Scientist: Which surface of the target does this nanobody cover?

Colleague: A mostly helical patch on ribonuclease HI from Haloquadratum walsbyi J07HQW2, with aromatic side chains beside basic ones. All structures and binding outcomes here are computed, not measured.

Scientist: The target sequence is: MITVYTDGSVDPAEQEAGIGWILTDATGEEITHNSRIEYRESTSAEWLGVIHALSWIATHRDTDRVMIHTDSNSLAEVADGKSTPTAQSTHRWYGRFRKLTTYFDTVRVHSIASAHNRKADRLARTAYRN

The starting nanobody is: QVQLVESGGGSVQAGGSLRLSCAASGSIDDDIDFGWFRQAPGKEREGVAALLNLIGLTYYADSVKGRFTVSLDNAKNTVYLQMNSLKPEDTALYYCAAGDVLLALTKRRGTENYWGQGTQVTVSA

A model of the two together, with the target as the first chain:
């Protein structure tokens, strides 16, 4: 099983956005990533963080089980099927997420407190800040 | 309906370069991904490179990392494969694919892809 902490970060004033994640693979190796993305509102940036992580795993690891941690309750509820997307952009991200989950036997998305997601948040912010 | 037309194949000496092009036409969603695959005589088709368009994620097979670069020109709906430092082992029929290329790369089932007819690359010693 692979465990991932994901976050997105936006700066509306500077029109900057980034994503970040920390992955622990089945051997216990930690891998981190961040990258700048096109500016979008915060919900979209958080979805793109999840989408990037799953896409990276599908191409770089041989696993059937993924656990994703996010500090976004709304994202976790939509991903778990407990809520339906209301925004058109969220429909688009959810659609891509659903397709990606077919690459795995199990993908779970759990909401965690922001205090427990600080490294992923810092990775996302430093993608567009120094 | 998506149609893919590859071009840019040919014969080169080892150490040379080629740039393959894949012109895409038809109804192209912005969620569609692109990939390059190759098949040498007597071998199974293998993934070479992919571009996950929505998120800008690129993938390269280990055998081509650092030598090949995939890119997209959105204005021309054309995907490129820049191939540098070519080796005789790169000799193959190269195919462009569009759609669910991640499944084809990972050999997982449920792949729904559009394929081109292929362009031959021959690298001589």
């Amino acid at each position: 099983m692979i465990t991932v902490y994901t976050d997105g970060s936006v700066d509306p004033a500077e029109q900057e956005a980034g994503i970040g994640w920390i992955l622990t693979d089945a051997t216990g190796e930690e891998i981190t990533h961040n990258s700048r993305i096109e500016y979008r509102e915060s919900t979209s940036a958080e979805w793109l963080g999840v989408i990037h992580a799953l896409s990276w795993i599908a191409t770089h690891r041989d696993t059937d089980r993924v656990m994703i941690h996010t500090d976004s309750n709304s994202l976790a509820e939509v991903a778990d099927g407990k809520s339906t997307p209301t925004a058109q952009s969220t429909h688009r991200w959810y659609g891509r997420f659903r397709k990606l989950t077919t690459y795995f036997d199990t993908v779970r998305v759990h909401s965690i407190a922001s205090a427990h997601n600080r490294k992923a948040d810092r990775l996302a912010r430093t993608a567009y800040r120094n | 309906q998506v149609q893919l037309v590859e071009s840019g194949g040919g014969s080169v000496q080892a150490g040379g370069s080629l740039r393959l092009s894949c012109a895409a036409s038809g109804s192209i969603d912005d969620d569609i991904d692109f990939g390059w695959f190759r098949q040498a005589p007597g071998k199974e088709r293998e993934g070479v490179a992919a571009l996950l368009n929505l998120i800008g994620l690129t993938y390269y097979a280990d055998s081509v990392k650092g030598r090949f670069t995939v890119s997209l020109d959105n204005a021309k709906n054309t995907v490129y494969l820049q191939m540098n430092s070519l080796k005789p082992e790169d000799t193959a029929l190269y195919y462009c694919a569009a759609g669910d290329v991640l499944l084809a790369l990972t050999k997982r089932r449920g792949t729904e892809n559009y394929w081109g007819q292929g362009t031959q690359v021959t690298v001589s010693a």

Numbering runs sequentially along each chain, not by an antibody scheme, and residues are the binder's unless marked as the target's.

The first step is Leu103Arg in CDR3, where leucine rests against target Tyr103. Should it bind worse than the start?

Colleague: No, the prediction is about the same, so leucine stays. Arginine keeps that contact and adds hydrogen bonds to target Thr102 and Tyr103, with no evident net benefit.

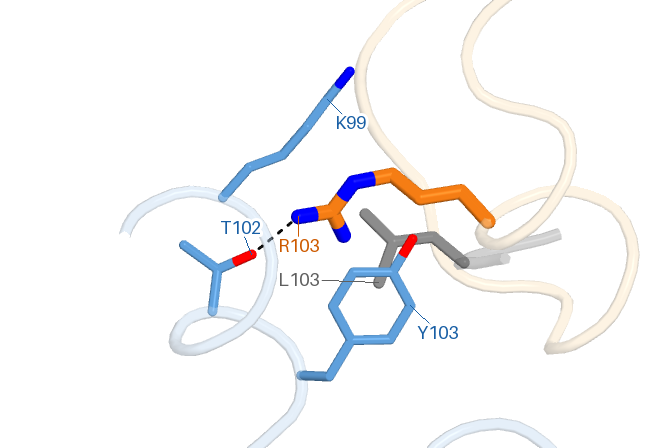
Leu103Arg, old side chain gray and new orange, with target Lys99, Thr102 and Tyr103 in blue. Throughout, dashed lines are the polar contacts of just the one model drawn; the text goes by what most predictions agree on, which may be fewer bonds.

Scientist: Ile55 in CDR2 touches target Ile51 and His52. Tell me whether Ile55Val affects binding.

Colleague: It seems to: predicted binding improves, and valine is carried forward. It keeps both contacts with one carbon fewer, so it may fit the helix more comfortably.

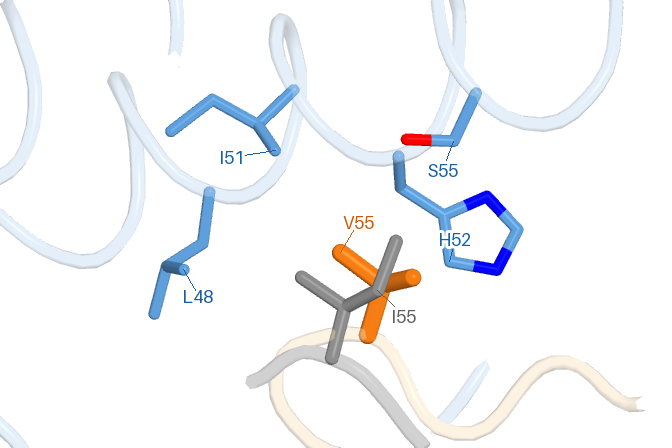
Ile55Val with target Leu48, Ile51, His52 and Ser55.

Scientist: Leu57 in CDR2 lies against target His52, Ser55 and Trp56. Does Leu57Asn bind more poorly than the best design so far?

Colleague: Yes, it is predicted to. Asparagine keeps only target His52, and Val55 loses target Ile51. Despite new CDR3 contacts, a polar amide probably replaces leucine's hydrophobic surface poorly.

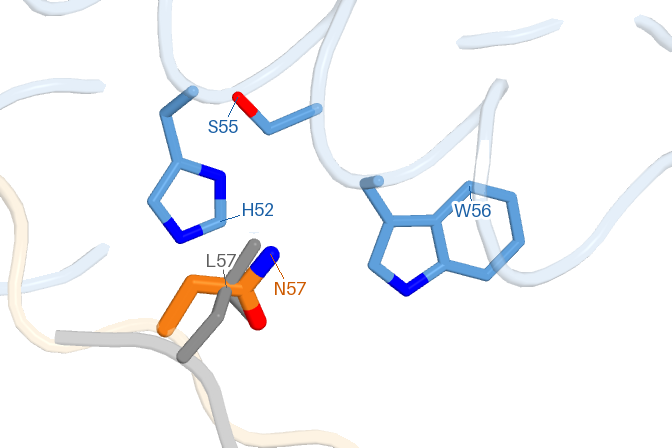
Leu57Asn with target His52, Ser55 and Trp56.

Scientist: Asp29Asn/Leu57Met/Leu102Lys changes that same leucine, plus Asp29 in CDR1, which has no steady contact, and Leu102 in CDR3, which touches target Thr59 and Tyr103. Does it do anything to binding?

Colleague: Yes, it greatly weakens predicted binding, and the nanobody cannot be placed reliably. A charge at a packing position could be costly, but no single mutation can be blamed.

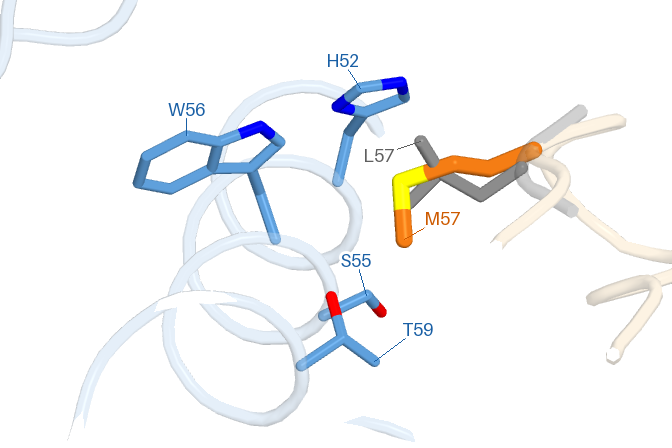
Leu57Met with target His52, Ser55, Trp56 and Thr59.

Scientist: I only want variants that improve binding. Does Tyr59Asp/Leu102Tyr/Thr106Asn qualify? Tyr59 in CDR2 shares target Thr59 with Leu102, and Thr106 in CDR3 grazes target Ala58.

Colleague: It doesn't; modelled binding goes down. The nanobody shifts, and although Asp59 still meets target Thr59, neither Tyr102 nor Asn106 holds a steady contact. Lost packing may contribute, but the mutations' effects cannot be separated.

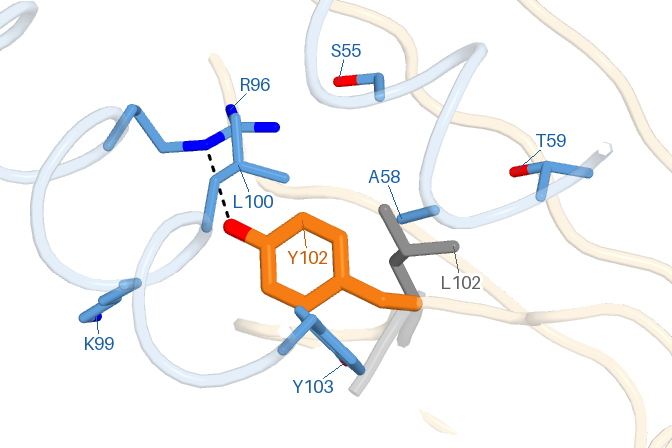
Leu102Tyr with target residues including Ala58, Thr59 and Tyr103.

Scientist: Compare Thr106Arg, at that light contact with target Ala58, with the best design so far. Which binds more tightly?

Colleague: The variant is predicted to, and it is kept. Arginine hydrogen-bonds to the backbone of target Ala58 and Arg61, while Leu52 gains contact with target Ser55. The long side chain probably reaches carbonyls at the helix end that threonine cannot.

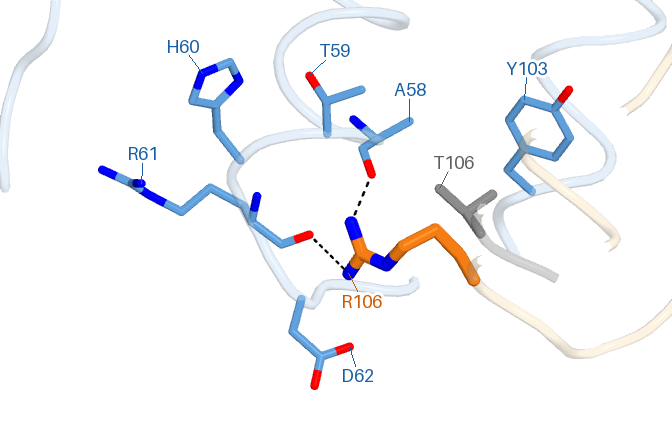
Thr106Arg with target residues including Ala58, Arg61 and Asp62.

Scientist: Next is Asp33Gly/Val55Leu/Leu102Phe. Asp33 in CDR1 forms a salt bridge with target Arg96, Val55 touches target Ile51 and His52, and Leu102 meets target Ala58, Thr59 and Tyr103. Should this bind worse?

Colleague: Yes, far worse in the prediction, with no dependable binding arrangement. Removing a salt bridge while enlarging two packing residues offers several possible causes, none isolated here.

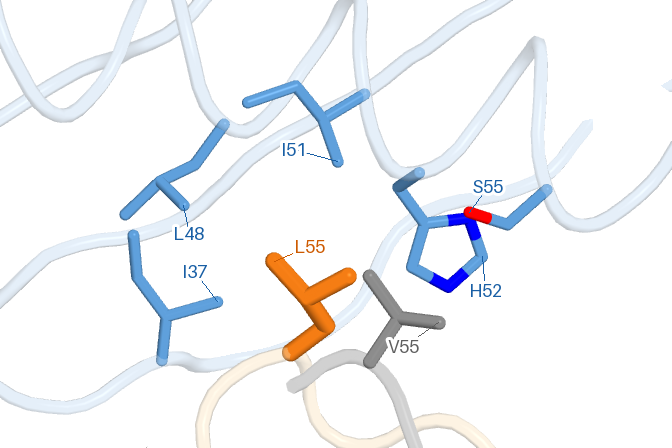
Val55Leu with target residues including Ile51, His52 and Ser55.

Scientist: Asp30 in CDR1 forms a salt bridge with target Arg92. Does Asp30Ser affect binding?

Colleague: It doesn't appear to in the prediction, so aspartate stays. Serine makes no steady contact, but Asp29 takes up a bridge to target Arg92, suggesting that neighbouring acids can cover for each other.

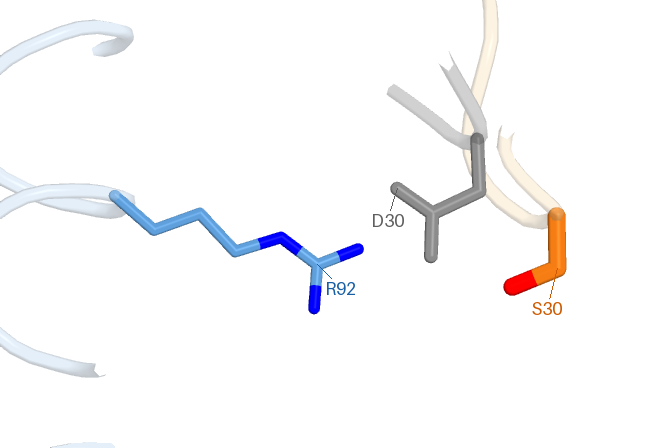
Asp30Ser with target Arg92.

Scientist: Leu54 in CDR2 sits against target Leu48 and Trp93. In your opinion, does Leu54Ile bind more poorly?

Colleague: Yes, computed binding is weaker. Isoleucine keeps target Trp93 but loses target Leu48, and Leu102 loses target Thr59. Branching nearer the backbone may shorten its reach.

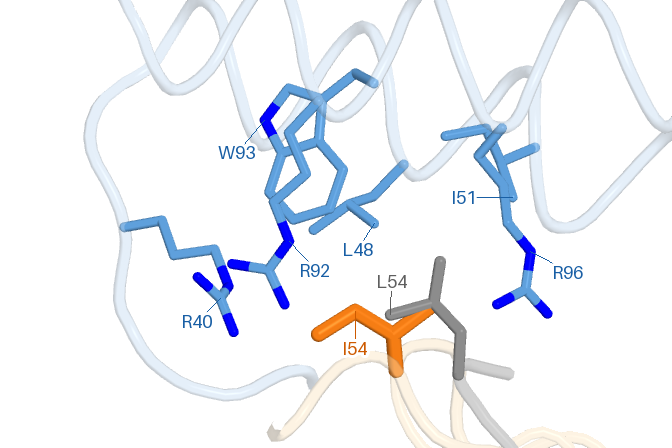
Leu54Ile with target residues including Leu48, Trp93 and Arg96.

Scientist: Does Leu102Tyr do anything by itself? The leucine lies against target Ala58, Thr59 and Tyr103.

Colleague: Yes, it weakens predicted binding sharply. Tyrosine still touches target Ala58 and Tyr103 and adds hydrogen bonds involving backbone atoms, while Leu52 loses target Ser55. Those contacts don't explain so large a drop; the ring may be too bulky.

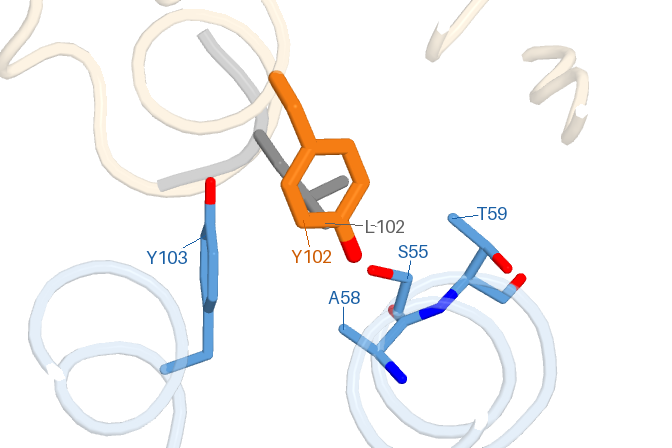
Leu102Tyr with target Ser55, Ala58, Thr59 and Tyr103.

Scientist: Asp33Tyr changes the acid paired with target Arg96. Does it qualify as an improvement?

Colleague: It doesn't; modelled binding falls a long way. Tyrosine touches target Arg96 and hydrogen-bonds to target Ser55, and the nanobody shifts. Asp30 and Asp31 gain bridges to target Arg40 and Arg96 respectively, yet these apparently cannot replace an acid at position 33.

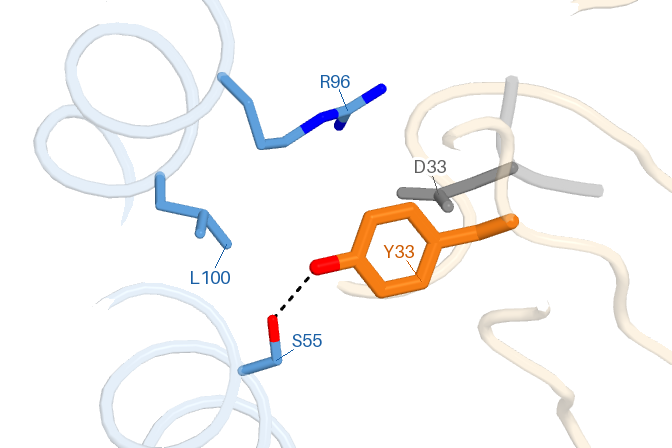
Asp33Tyr with target Ser55, Arg96 and Leu100.

Scientist: Asp100 in CDR3 lies against target Lys99 and forms a salt bridge with it. Which binds more tightly, Asp100Gly or the best design so far?

Colleague: The best design so far is expected to. Glycine has no steady contact, so the likely cost is the lost charge pair, perhaps along with a floppier loop.

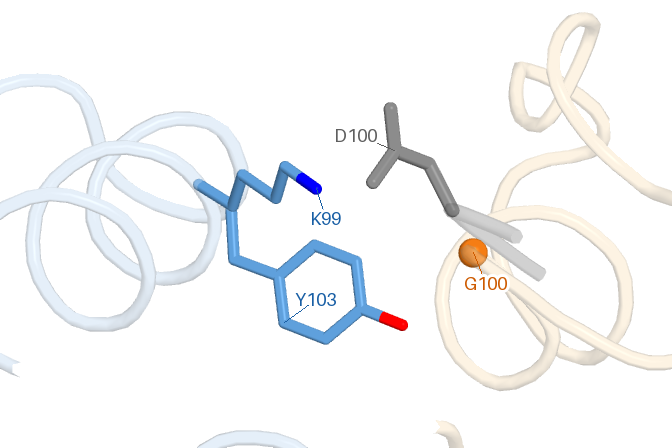
Asp100Gly with target Lys99 and Tyr103.

Scientist: Leu102Ile returns to the leucine touching target Ala58, Thr59 and Tyr103. Should it bind worse?

Colleague: No, it is predicted to bind better, and it is kept. Isoleucine retains only target Tyr103, but Asp100 now hydrogen-bonds to that tyrosine, and Arg106 leans on it and bonds to its backbone. The new shape may help its neighbours settle there.

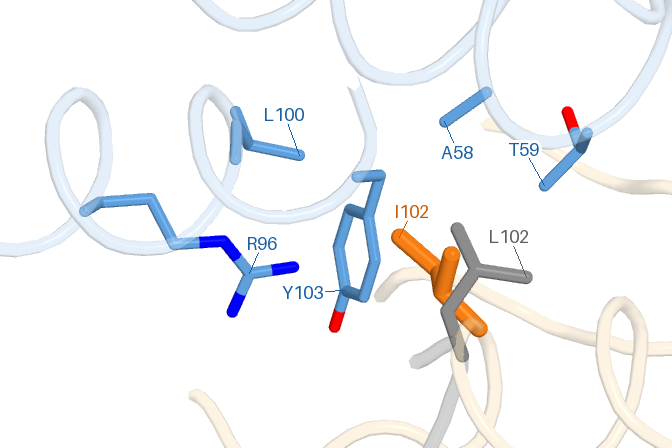
Leu102Ile with target residues including Ala58, Thr59 and Tyr103.

Scientist: Leu105 in CDR3 just brushes target Thr59. Tell me whether Leu105Ile affects binding.

Colleague: It seems to: computed binding weakens. Isoleucine makes the same faint contact, and Ile102 gains target Thr59, so the contacts offer no clear explanation.

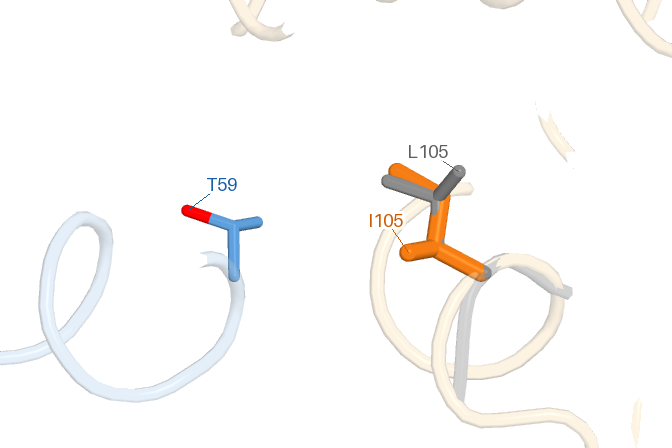
Leu105Ile with target Thr59.

Scientist: Consider Leu54Ile/Leu103Arg/Lys107Glu. Leu54 now touches target Leu48, Trp93 and Arg96, Leu103 meets target Tyr103, and Lys107 in CDR3 has no steady partner. Does this bind more poorly?

Colleague: No, predicted binding is stronger, and all three are carried forward. Ile54 loses target Leu48. Arg103 keeps target Tyr103 and hydrogen-bonds to target Thr102, though near the like charge of target Lys99. Glu107 has no steady contact, and Arg106 adds packing against target Ala58. Alone, in earlier designs, Leu54Ile is unfavourable and Leu103Arg neutral, so the gain could come from Glu107, the combination or the changed surroundings.

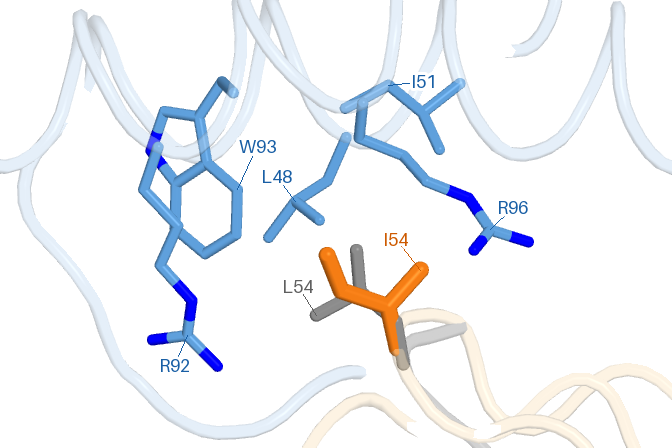
Leu54Ile with target residues including Leu48, Trp93 and Arg96.

Scientist: Asn113 in CDR3 makes no steady target contact. Does Asn113Asp do anything at all?

Colleague: Yes, it weakens modelled binding. Aspartate finds no partner either, and Ile102 gains target Thr59, which doesn't explain the loss. The added charge might disturb the loop.

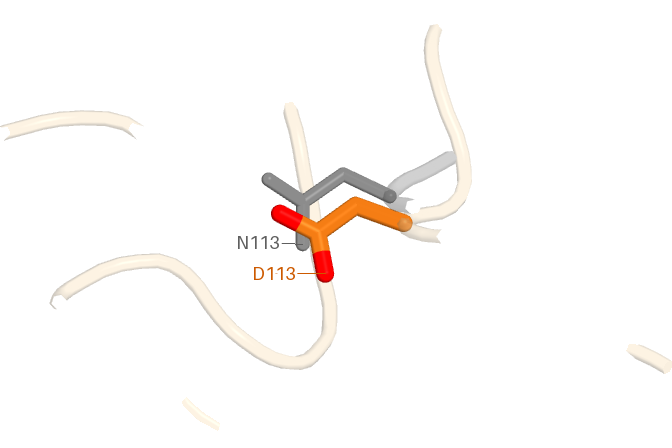
Asn113Asp, with no target residue close enough to be drawn.

Scientist: Does Val101Ile/Leu105Ile/Asn113Asp qualify as an improvement? Of these CDR3 residues, Leu105 grazes target Thr59 and the others lack steady contacts.

Colleague: It doesn't; predicted binding goes down. Their own contacts are unchanged, but others rearrange: Asp30 gains a bridge to target Arg92, for example, while Ile54 loses target Arg96. Two of these mutations are unfavourable alone, so Val101Ile's role is unclear.

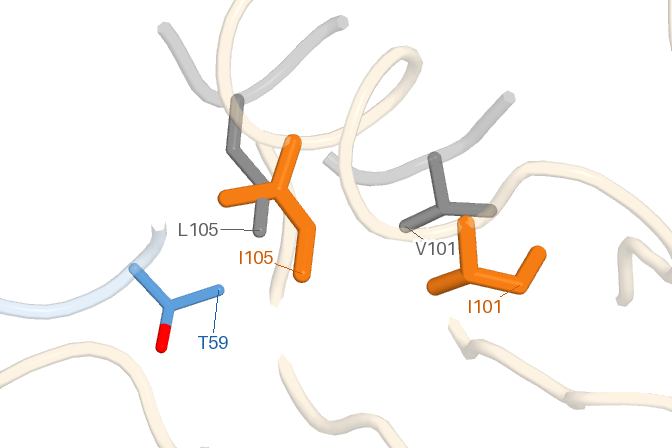
Leu105Ile and Val101Ile with target Thr59.

Scientist: Which design is best overall?

Colleague: The one carrying Leu54Ile/Ile55Val/Leu102Ile/Leu103Arg/Thr106Arg/Lys107Glu. It is predicted to bind far better than the start, with a confidently modelled interface.

Its sequence is: QVQLVESGGGSVQAGGSLRLSCAASGSIDDDIDFGWFRQAPGKEREGVAALLNIVGLTYYADSVKGRFTVSLDNAKNTVYLQMNSLKPEDTALYYCAAGDVIRALRERRGTENYWGQGTQVTVSA

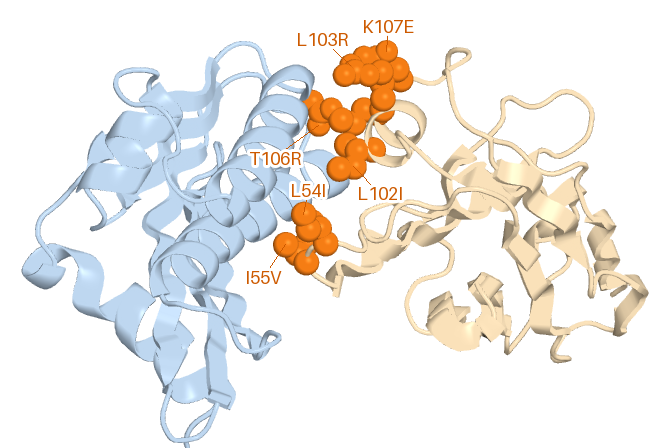
The final complex, target pale blue and binder pale orange, with side chains that differ from the start as orange spheres.

Scientist: So what does this target want from a binder?

Colleague: The predictions favour acids facing its basic residues: Asp33 for target Arg96, Asp100 for target Lys99, and Asp31 for target Arg92, where neighbouring Asp30 seems dispensable.

In CDR2 they favour hydrophobic side chains of modest size: valine at 55 against target Ile51 and His52, leucine at 57 against target Trp56, and an aliphatic residue at 54 against target Trp93, with isoleucine favoured only in combination. In CDR3 they favour isoleucine at 102 against target Tyr103 and arginine at 106 reaching the target's backbone, while 103 accepts leucine or arginine.

They disfavour losing the acids at 33 or 100, asparagine at 57, tyrosine at 102, isoleucine at 105 and aspartate at 113. Extra hydrogen bonds alone do not ensure better predicted binding; the side chain apparently has to fit as well.